# Shaping a nanobody against an Aeromonas Xre-like protein

The target, an antitoxin Xre-like helix-turn-helix domain-containing protein from Aeromonas: MAATASLPRQQPAVDPSKALPVVFRILDKWQCSTDEQLRLLGITSRSTLNKYKEASGGIRLSADLQERMSYLLNIHKSLRLLFSLDESIYGWVRKPNSHPFFAGRSAMEVMQGGRVADLYEVATRLHAWRGEMA

The starting nanobody: EVQLVESGGGLVQPGGSLRLSCAASGFTIRNYIMAWFRQAPGKEREFVAESANRFAISYGASVVGRFTMSRDDSKNTVYLQMNSLRAEDTAVYYCAALSNAYVGGPFQYWGQGTLVTVSS

Predicted starting complex, target first:
């Protein structure tokens, strides 16, 4: 009778693993090396990373990975709103930044710290900068 | 009438510095992405820098680390500080503007340009 536990498989409202291809496309456009991708996503092995790159959905993701993916997507969205050129949108993360938070580091250097908080700090600053556009 | 007027170009030796200004009239730069482009003789126009505000600034790969873009919204003016100049920086430099409402489209307003010559 509780076949509903198997019936809702028709389409869960949200499957976070379906965002994996979009996230990897962004990281590819940022020209991330394998080591950089591992640190951004908090993944410790190349085999796990490759498994996620081949996924088309239906994979359970840790809460940590889901949060990291959310910040990476938010960073990309902010860059698309702040800049007009692809060179800026996809290149900004690698350019040294004199803003006091970055202190001459690039956003990529900050994000290679490996913590979820490092991604959060970059994402929230870019989001705040969107409010300075008015 | 919208205008962008660049100034500050001139002749400079390699390793030298120049500061370009772009004064805007007919609109308020606060609501615009402002940009610098350059075009050398016989070459396509090249991206130099763009700025959505005082924090969100991006540079072209050939100038990052040497050029600094800034803007003063109260004076309706943007600047380009060019340091460690090289012969390859010789070009006409253009100021450009794109309304925040049209991000993703082509730049709407362009200045007449100011010539920078870097010659030993």
């Amino acid at each position: 009778m509780a076949a509903t536990a198997s019936l809702p498989r028709q389409q869960p409202a949200v499957d976070p693993s379906k965002a994996l291809p979009v996230v990897f496309r962004i990281l590819d456009k940022w020209q991330c090396s394998t080591d950089e991708q591992l640190r951004l996503l908090g993944i410790t092995s190349r085999s796990t990373l490759n498994k996620y790159k081949e996924a088309s959905g239906g994979i359970r993701l840790s809460a940590d990975l889901q949060e990291r993916m959310s910040y990476l997507l938010n960073i990309h969205k902010s860059l698309r709103l702040l800049f007009s050129l692809d060179e800026s949108i996809y290149g900004w993360v690698r350019k040294p930044n004199s803003h006091p938070f970055f202190a001459g580091r690039s956003a990529m250097e900050v994000m290679q710290g490996g913590r979820v908080a490092d991604l959060y700090e970059v994402a929230t600053r870019l989001h705040a900068w969107r409010g300075e556009m008015a | 009438e919208v205008q962008l007027v660049e100034s500050g170009g001139g002749l400079v030796q390699p390793g030298g510095s120049l500061r370009l200004s772009c004064a805007a009239s007919g609109f308020t730069i606060r609501n615009y992405i402002m940009a610098w482009f350059r075009q050398a003789p016989g070459k396509e126009r090249e991206f130099v820098a763009e700025s959505a505000n005082r924090f969100a600034i991006s540079y072209g790969a050939s100038v990052v680390g040497r050029f600094t873009m800034s803007r003063d919204d109260s004076k309706n003016t943007v600047y380009l500080q060019m340091n460690s100049l090289r012969a390859e920086d010789t070009a006409v430099y253009y100021c450009a503007a794109l309304s925040n409402a049209y991000v993703g489209g082509p730049f709407q307003y362009w200045g007449q340009g100011t010539l920078v010559t870097v010659s030993s």

The site spans the target's helix and loop residues from L82 to H99, plus its C-terminal stretch from W129 to A134. The binder meets it mainly through CDR2, with help from CDR1, CDR3 and the framework.

All structures and binding effects here come from computation, and none is an experimental measurement. Numbering is sequential along each chain, not by an antibody scheme. Mutations are always in the binder, and each mutant is compared with the parent, the best design so far.

## CDR2 and its neighbouring loops

What does S58->Y do? In CDR2, S58 rests against target F83 and S88 and hydrogen-bonds to S88 and K95.

Result: Predicted binding is much weaker, and no reliable pose emerges. In this parent, the ring may be hard to fit, or the serine's bonds hard to spare.

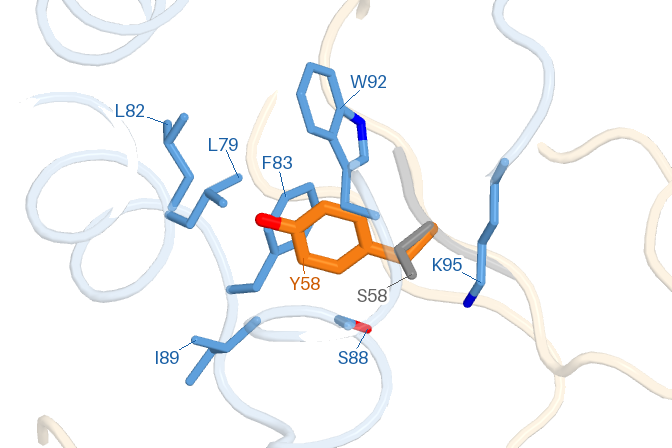
S58->Y laid onto the parent's pose near target F83, S88 and K95, with the old side chain gray, the new one orange and target residues blue. These views use one predicted model apiece and draw its polar contacts as dashes; the description keeps to bonds found in a majority of the models.

What happens with E50->Q/V103->Q? E50 in CDR2 touches target F83, L85 and S88, and hydrogen-bonds to S84, S88 and the backbone of S84 and L85. V103 in CDR3 only grazes that region.

Result: The mutant is predicted to bind far more weakly and has no dependable placement. An amide may be a poor substitute for a carboxylate that accepts hydrogen bonds, though either mutation could contribute.

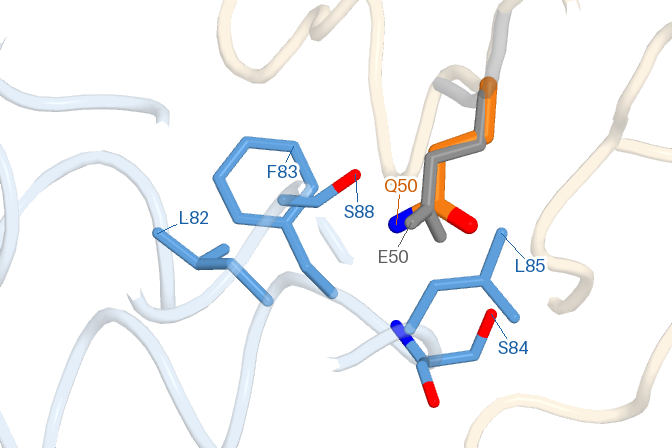
E50->Q laid onto the parent's pose beside target S84, L85 and S88.

How does A56->M/Y59->E fare? Both lie in CDR2, where A56 contacts target L82 and F83, and the backbone of Y59 bonds to target K95.

Result: Predicted binding is stronger, and this mutant becomes the parent. M56 reaches further, to target W92, L126 and W129, while E59 forms a salt bridge with K95. Either the hydrophobic contact or the charge pair could explain the gain.

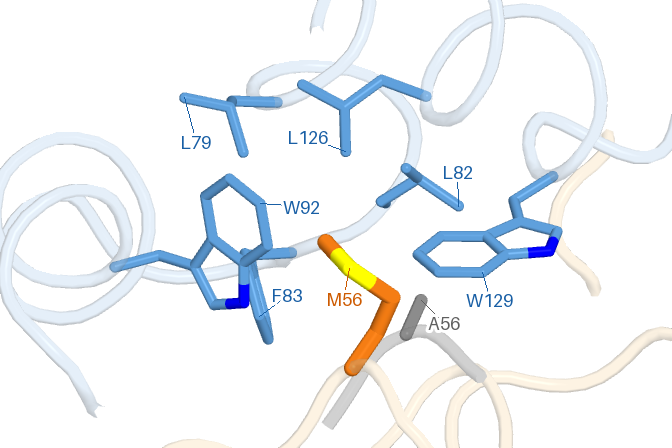
A56->M among target L82, F83, W92, L126 and W129.

What follows from N31->R/F55->P? N31 in CDR1 brushes target M133. F55 in CDR2 lies against target S98, H99 and W129, with its backbone bonded to N97.

Result: Predicted binding is far weaker, with no trustworthy pose. Proline removes both the aromatic ring and the backbone NH, a plausible cause, but R31 is not tested separately.

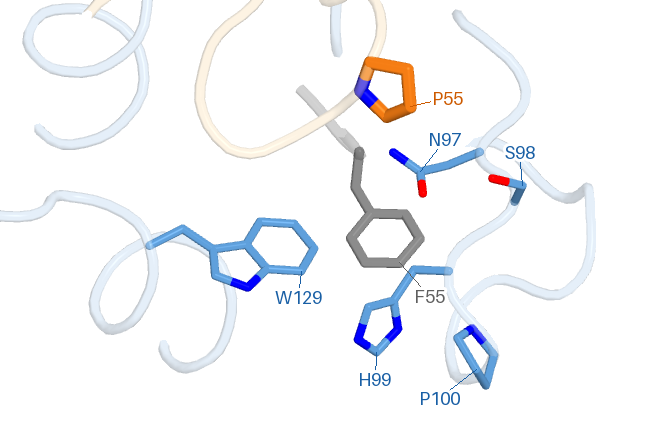
F55->P laid onto the parent's pose near target N97, H99 and W129.

What is the effect of I57->E? This CDR2 isoleucine makes only glancing contact with target F83, W92 and K95.

Result: This mutant is predicted to bind much more weakly. E57 grazes the same residues and forms no salt bridge, so the contacts explain little. An unpaired charge near aromatic rings may be costly.

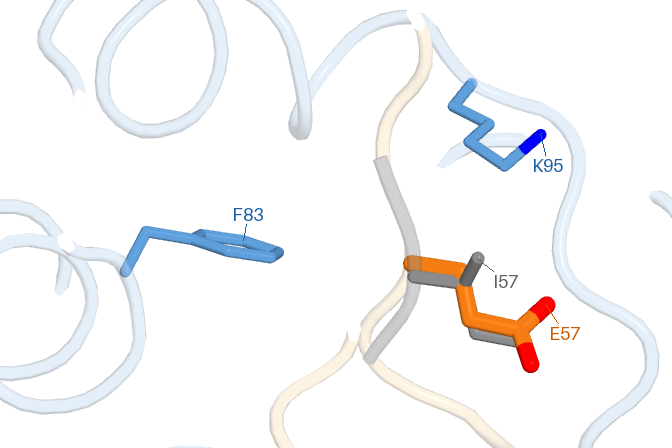
I57->E beside target F83 and K95.

## CDR3 and residue 58

What comes of V103->F/F107->S? In CDR3, V103 now touches target L81, and F107 touches target S84.

Result: Predicted binding is about the same, so the parent stays. F103 meets target A134, S107 has no lasting contact, and binder N100 gains a bond to the L81 backbone. These positions seem tolerant, unless the effects cancel.

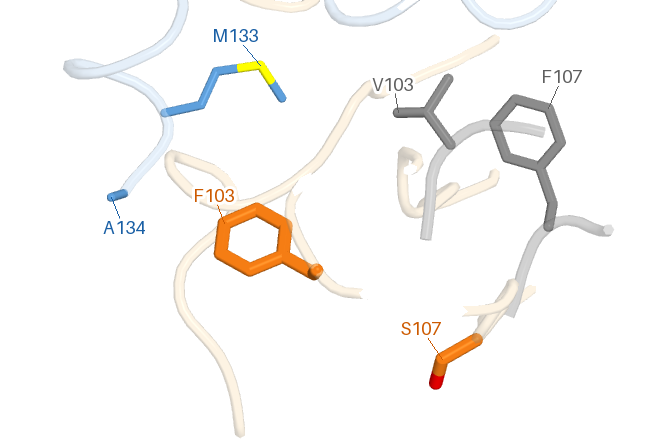
V103->F/F107->S near target M133 and A134, with the old binder laid onto the new pose.

What about M56->A/S58->Y/Y102->R? M56 contacts target L82, F83, W92, L126 and W129. S58 touches target F83 and bonds to S88, while Y102 in CDR3 has no consistent partner.

Result: The mutant is predicted to bind more tightly and becomes the parent. Y58 spreads across target F83, E87, S88, G91 and W92. A56 keeps L82 and W129, and R102 makes no stable contact.

Tyrosine 58 fared very differently in the starting design, which also had A56. The backgrounds differ only by E59 and R102, so its value appears to depend on one or both.

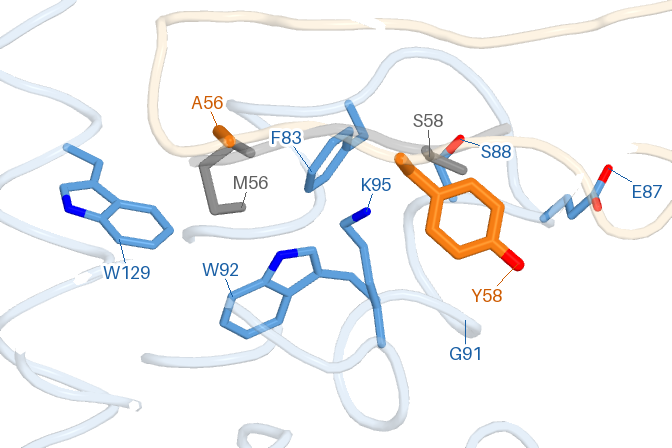
S58->Y and M56->A with target F83, E87, S88, G91, W92 and W129.

What does Y58->N change? The parent's ring covers target F83, E87, S88, G91 and W92.

Result: Predicted binding is weaker. N58 keeps F83 and hydrogen-bonds to S88, but loses E87, G91 and W92. In this background, broad coverage seems worth more than that bond.

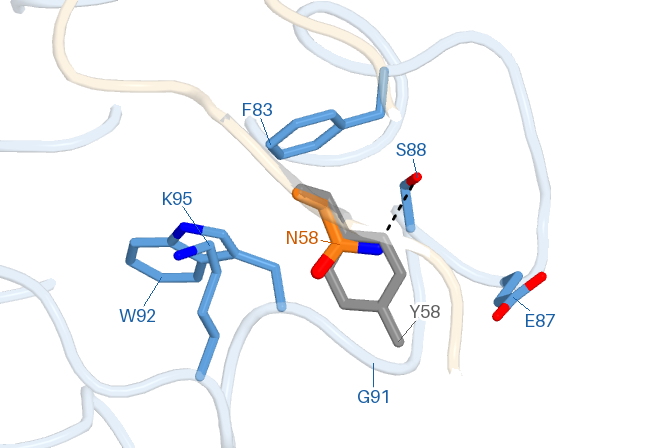
Y58->N near target F83, S88, G91 and W92.

How does N100->R compare? N100 in CDR3 leans on target M133 and hydrogen-bonds to its backbone.

Result: Predicted binding is stronger, making this the new parent. R100 keeps the M133 contact without the bond. Elsewhere, binder I33 regains target L82 and the I57 backbone bonds to K95, while N53 and A56 lose contacts. The gain may be indirect, as the contacts give no clear cause.

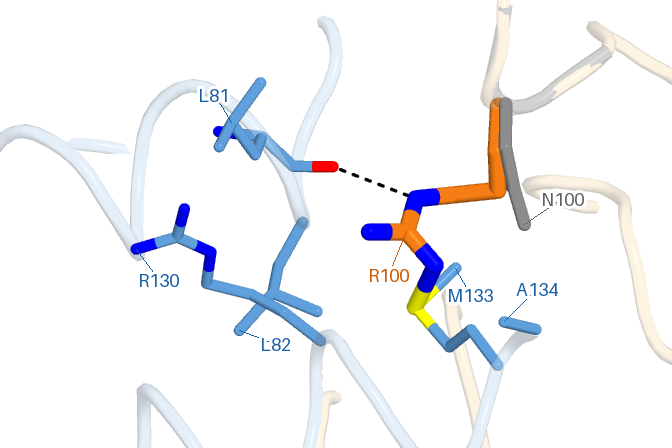
N100->R near target R130, M133 and A134.

## The target's C-terminus and its loops

What happens with R30->L/N53->D/R100->I? R30 in CDR1 skims target M133, N53 in CDR2 skims W129, E132 and M133, and R100 rests on M133.

Result: The mutant is predicted to bind far more weakly, and its pose is uncertain. Losing positive charges while adding a negative one near target E132 may be unfavorable, but no single mutation can be blamed.

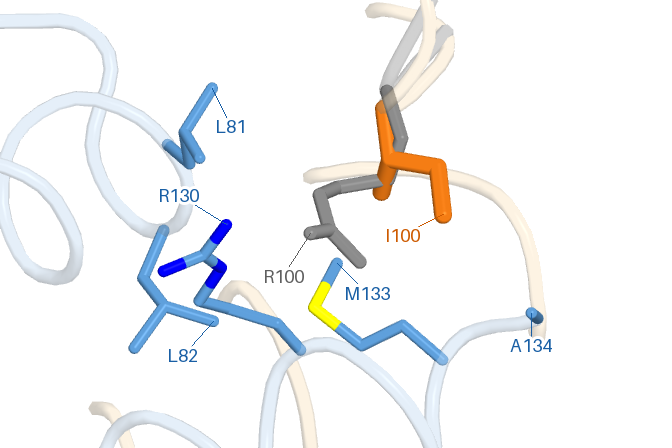
R100->I laid onto the parent's pose near target R130, M133 and A134.

What does E50->V do? E50 contacts target F83 and hydrogen-bonds to S84, S88 and the backbone of S84 and L85.

Result: Predicted binding is much weaker. V50 retains only the F83 contact. Valine's side chain cannot accept hydrogen bonds, so this lone mutation points to the polar network as an anchor.

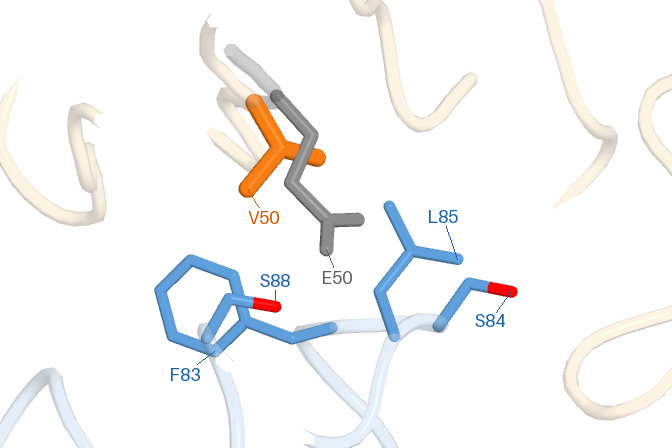
E50->V beside target F83, S84, L85 and S88.

How does R30->I fare? R30 lies at the rim, hardly reaching target M133.

Result: Predicted binding is essentially unchanged, and the parent is kept. I30 just brushes target M133 and A134, suggesting that this position needs no charge.

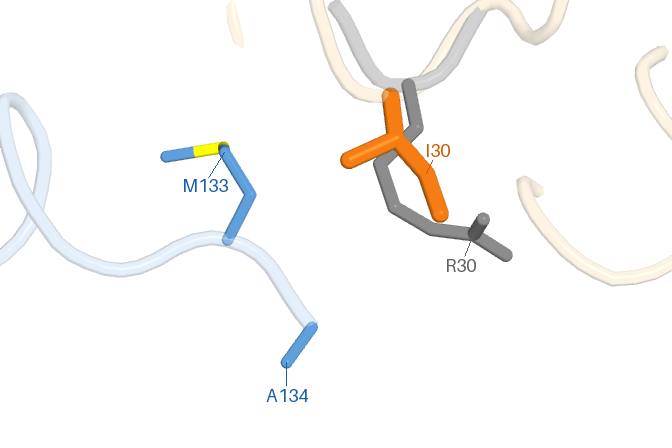
R30->I near target M133 and A134.

What is the effect of F55->Y? F55 sits against target H99 and W129 and bonds through its backbone to N97.

Result: This mutant is predicted to bind about as tightly as the parent, which stays. Y55 preserves those interactions and adds target S98. The shared ring probably matters more than the hydroxyl.

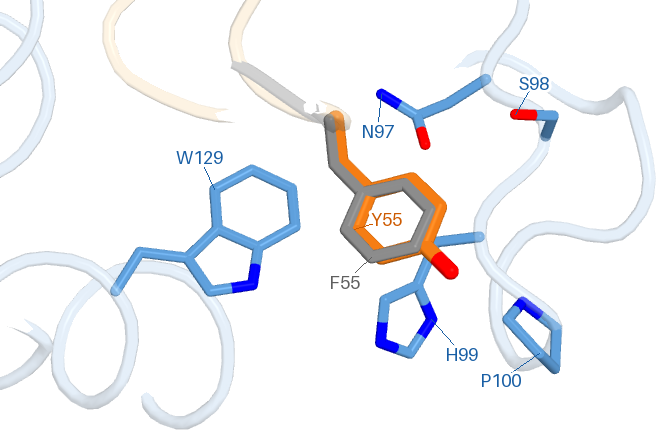
F55->Y with target N97, S98, H99 and W129.

## Around target L82, F83 and W129

What follows from I33->N? I33 in CDR1 nestles against target L82 and F83.

Result: Predicted binding is weaker. N33 trades that packing for a hydrogen bond to the L82 backbone, and binder A52 and Y58 lose touch with M133 and F83, respectively. This hydrophobic patch appears to prefer a nonpolar partner.

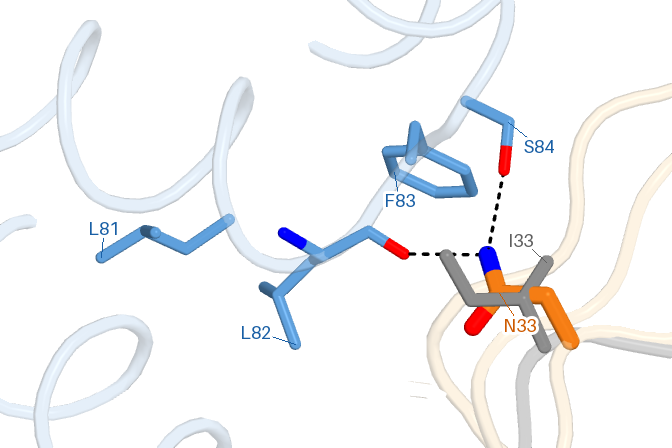
I33->N beside target L82 and F83.

What comes of E50->Q/A52->G/F55->L? In CDR2, E50 bonds to target S84, L85 and S88, A52 touches L82 and M133, and F55 engages N97, H99 and W129.

Result: The mutant is predicted to bind much more weakly. The pose moves, leaving Q50 grazing target W129, G52 grazing E132 and L55 without a steady partner. Disturbing several supports together probably dislodges the loop, and their shares cannot be separated.

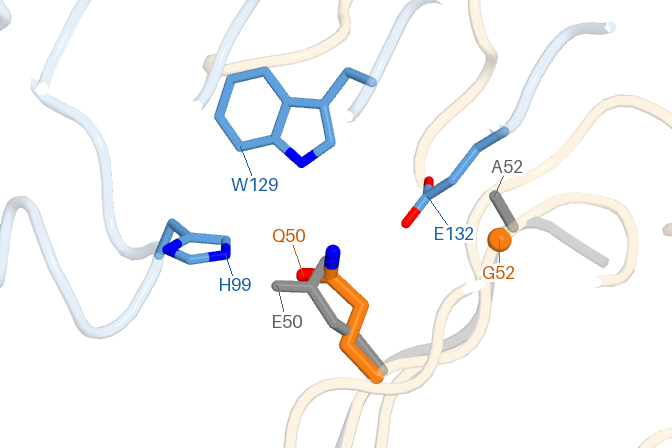
E50->Q/A52->G near target H99, W129 and E132, with the old binder laid onto the new pose.

What does A56->L change? In this parent, A56 touches only target W129.

Result: Predicted binding holds about level, and A56 is retained. L56 adds target L82, F83 and W92, but binder Y58 loses F83 and A52 loses M133. Extra bulk may simply redistribute the packing.

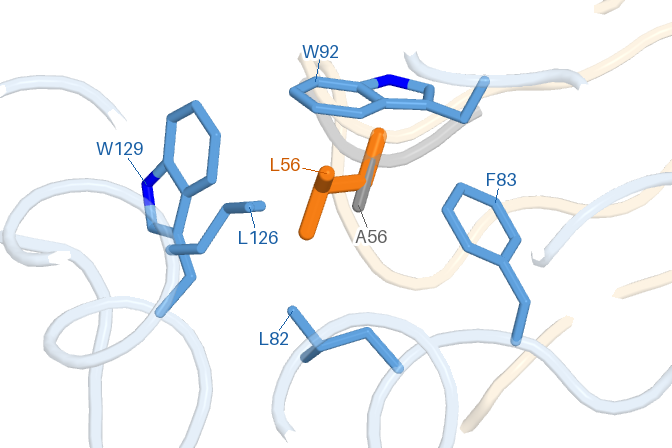
A56->L among target L82, F83, W92 and W129.

How does N31->F/F55->Y/R100->K compare? N31 brushes target M133 and A134, F55 engages N97, H99 and W129, and R100 contacts M133.

Result: Predicted binding is similar, so the parent stands. F31 and K100 both lie against target M133, while Y55 keeps the old contacts and adds S98. Conserving the ring at 55 and the long, positive side chain at 100 may explain the tolerance.

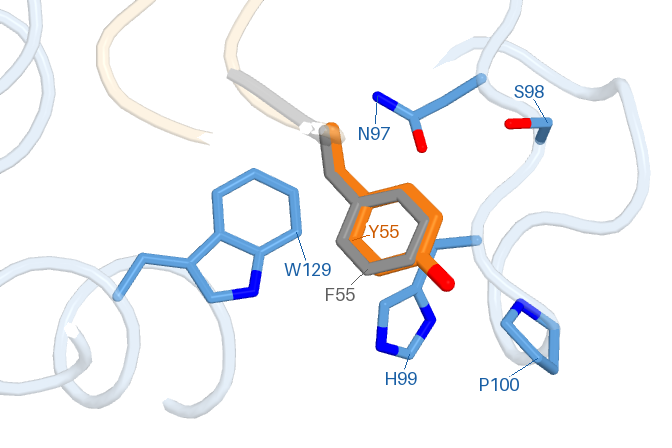
F55->Y beside target N97, S98, H99 and W129.

What happens with N53->D/F55->K? N53 lightly touches target W129, E132 and M133, while F55 meets N97, H99 and W129.

Result: Predicted binding is far weaker. D53 only grazes W129, and K55 keeps W129 but loses H99 and the N97 bond. Loss of the ring, repulsion from target E132, or both could be responsible.

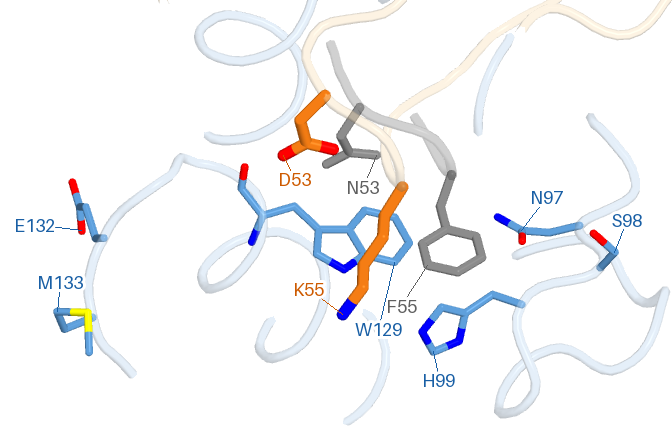
N53->D/F55->K near target N97, H99, W129 and E132.

## The whole interface

The best design carries S58->Y/Y59->E/N100->R/Y102->R. It has a confidently modelled interface and is predicted to bind far more tightly than the starting nanobody.

Its sequence: EVQLVESGGGLVQPGGSLRLSCAASGFTIRNYIMAWFRQAPGKEREFVAESANRFAIYEGASVVGRFTMSRDDSKNTVYLQMNSLRAEDTAVYYCAALSRARVGGPFQYWGQGTLVTVSS

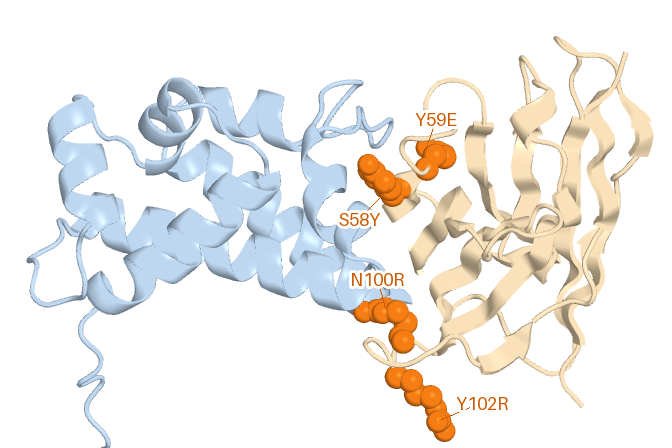
The final complex, with the target pale blue, the binder pale orange and side chains that differ from the start as orange spheres.

The predictions favor glutamate at binder position 50 to bond with target S84, L85 and S88, and a hydrophobic residue at 33 against L82 and F83. They favor phenylalanine or tyrosine at 55 beside target H99 and W129, and arginine at 100 against M133, with lysine tolerated in one combination. Tyrosine at 58 suits the surface from target F83 to W92 when binder E59 and R102 are present. E59 pairs with target K95, though its contribution is never isolated.

Binder position 56 accepts alanine or leucine, and 30, 31, 103 and 107 appear permissive. The predictions argue against replacing E50, making 33 polar or placing glutamate at 57. Aspartate at 53 and non-aromatic residues at 55 also look risky, although they appear only alongside other mutations.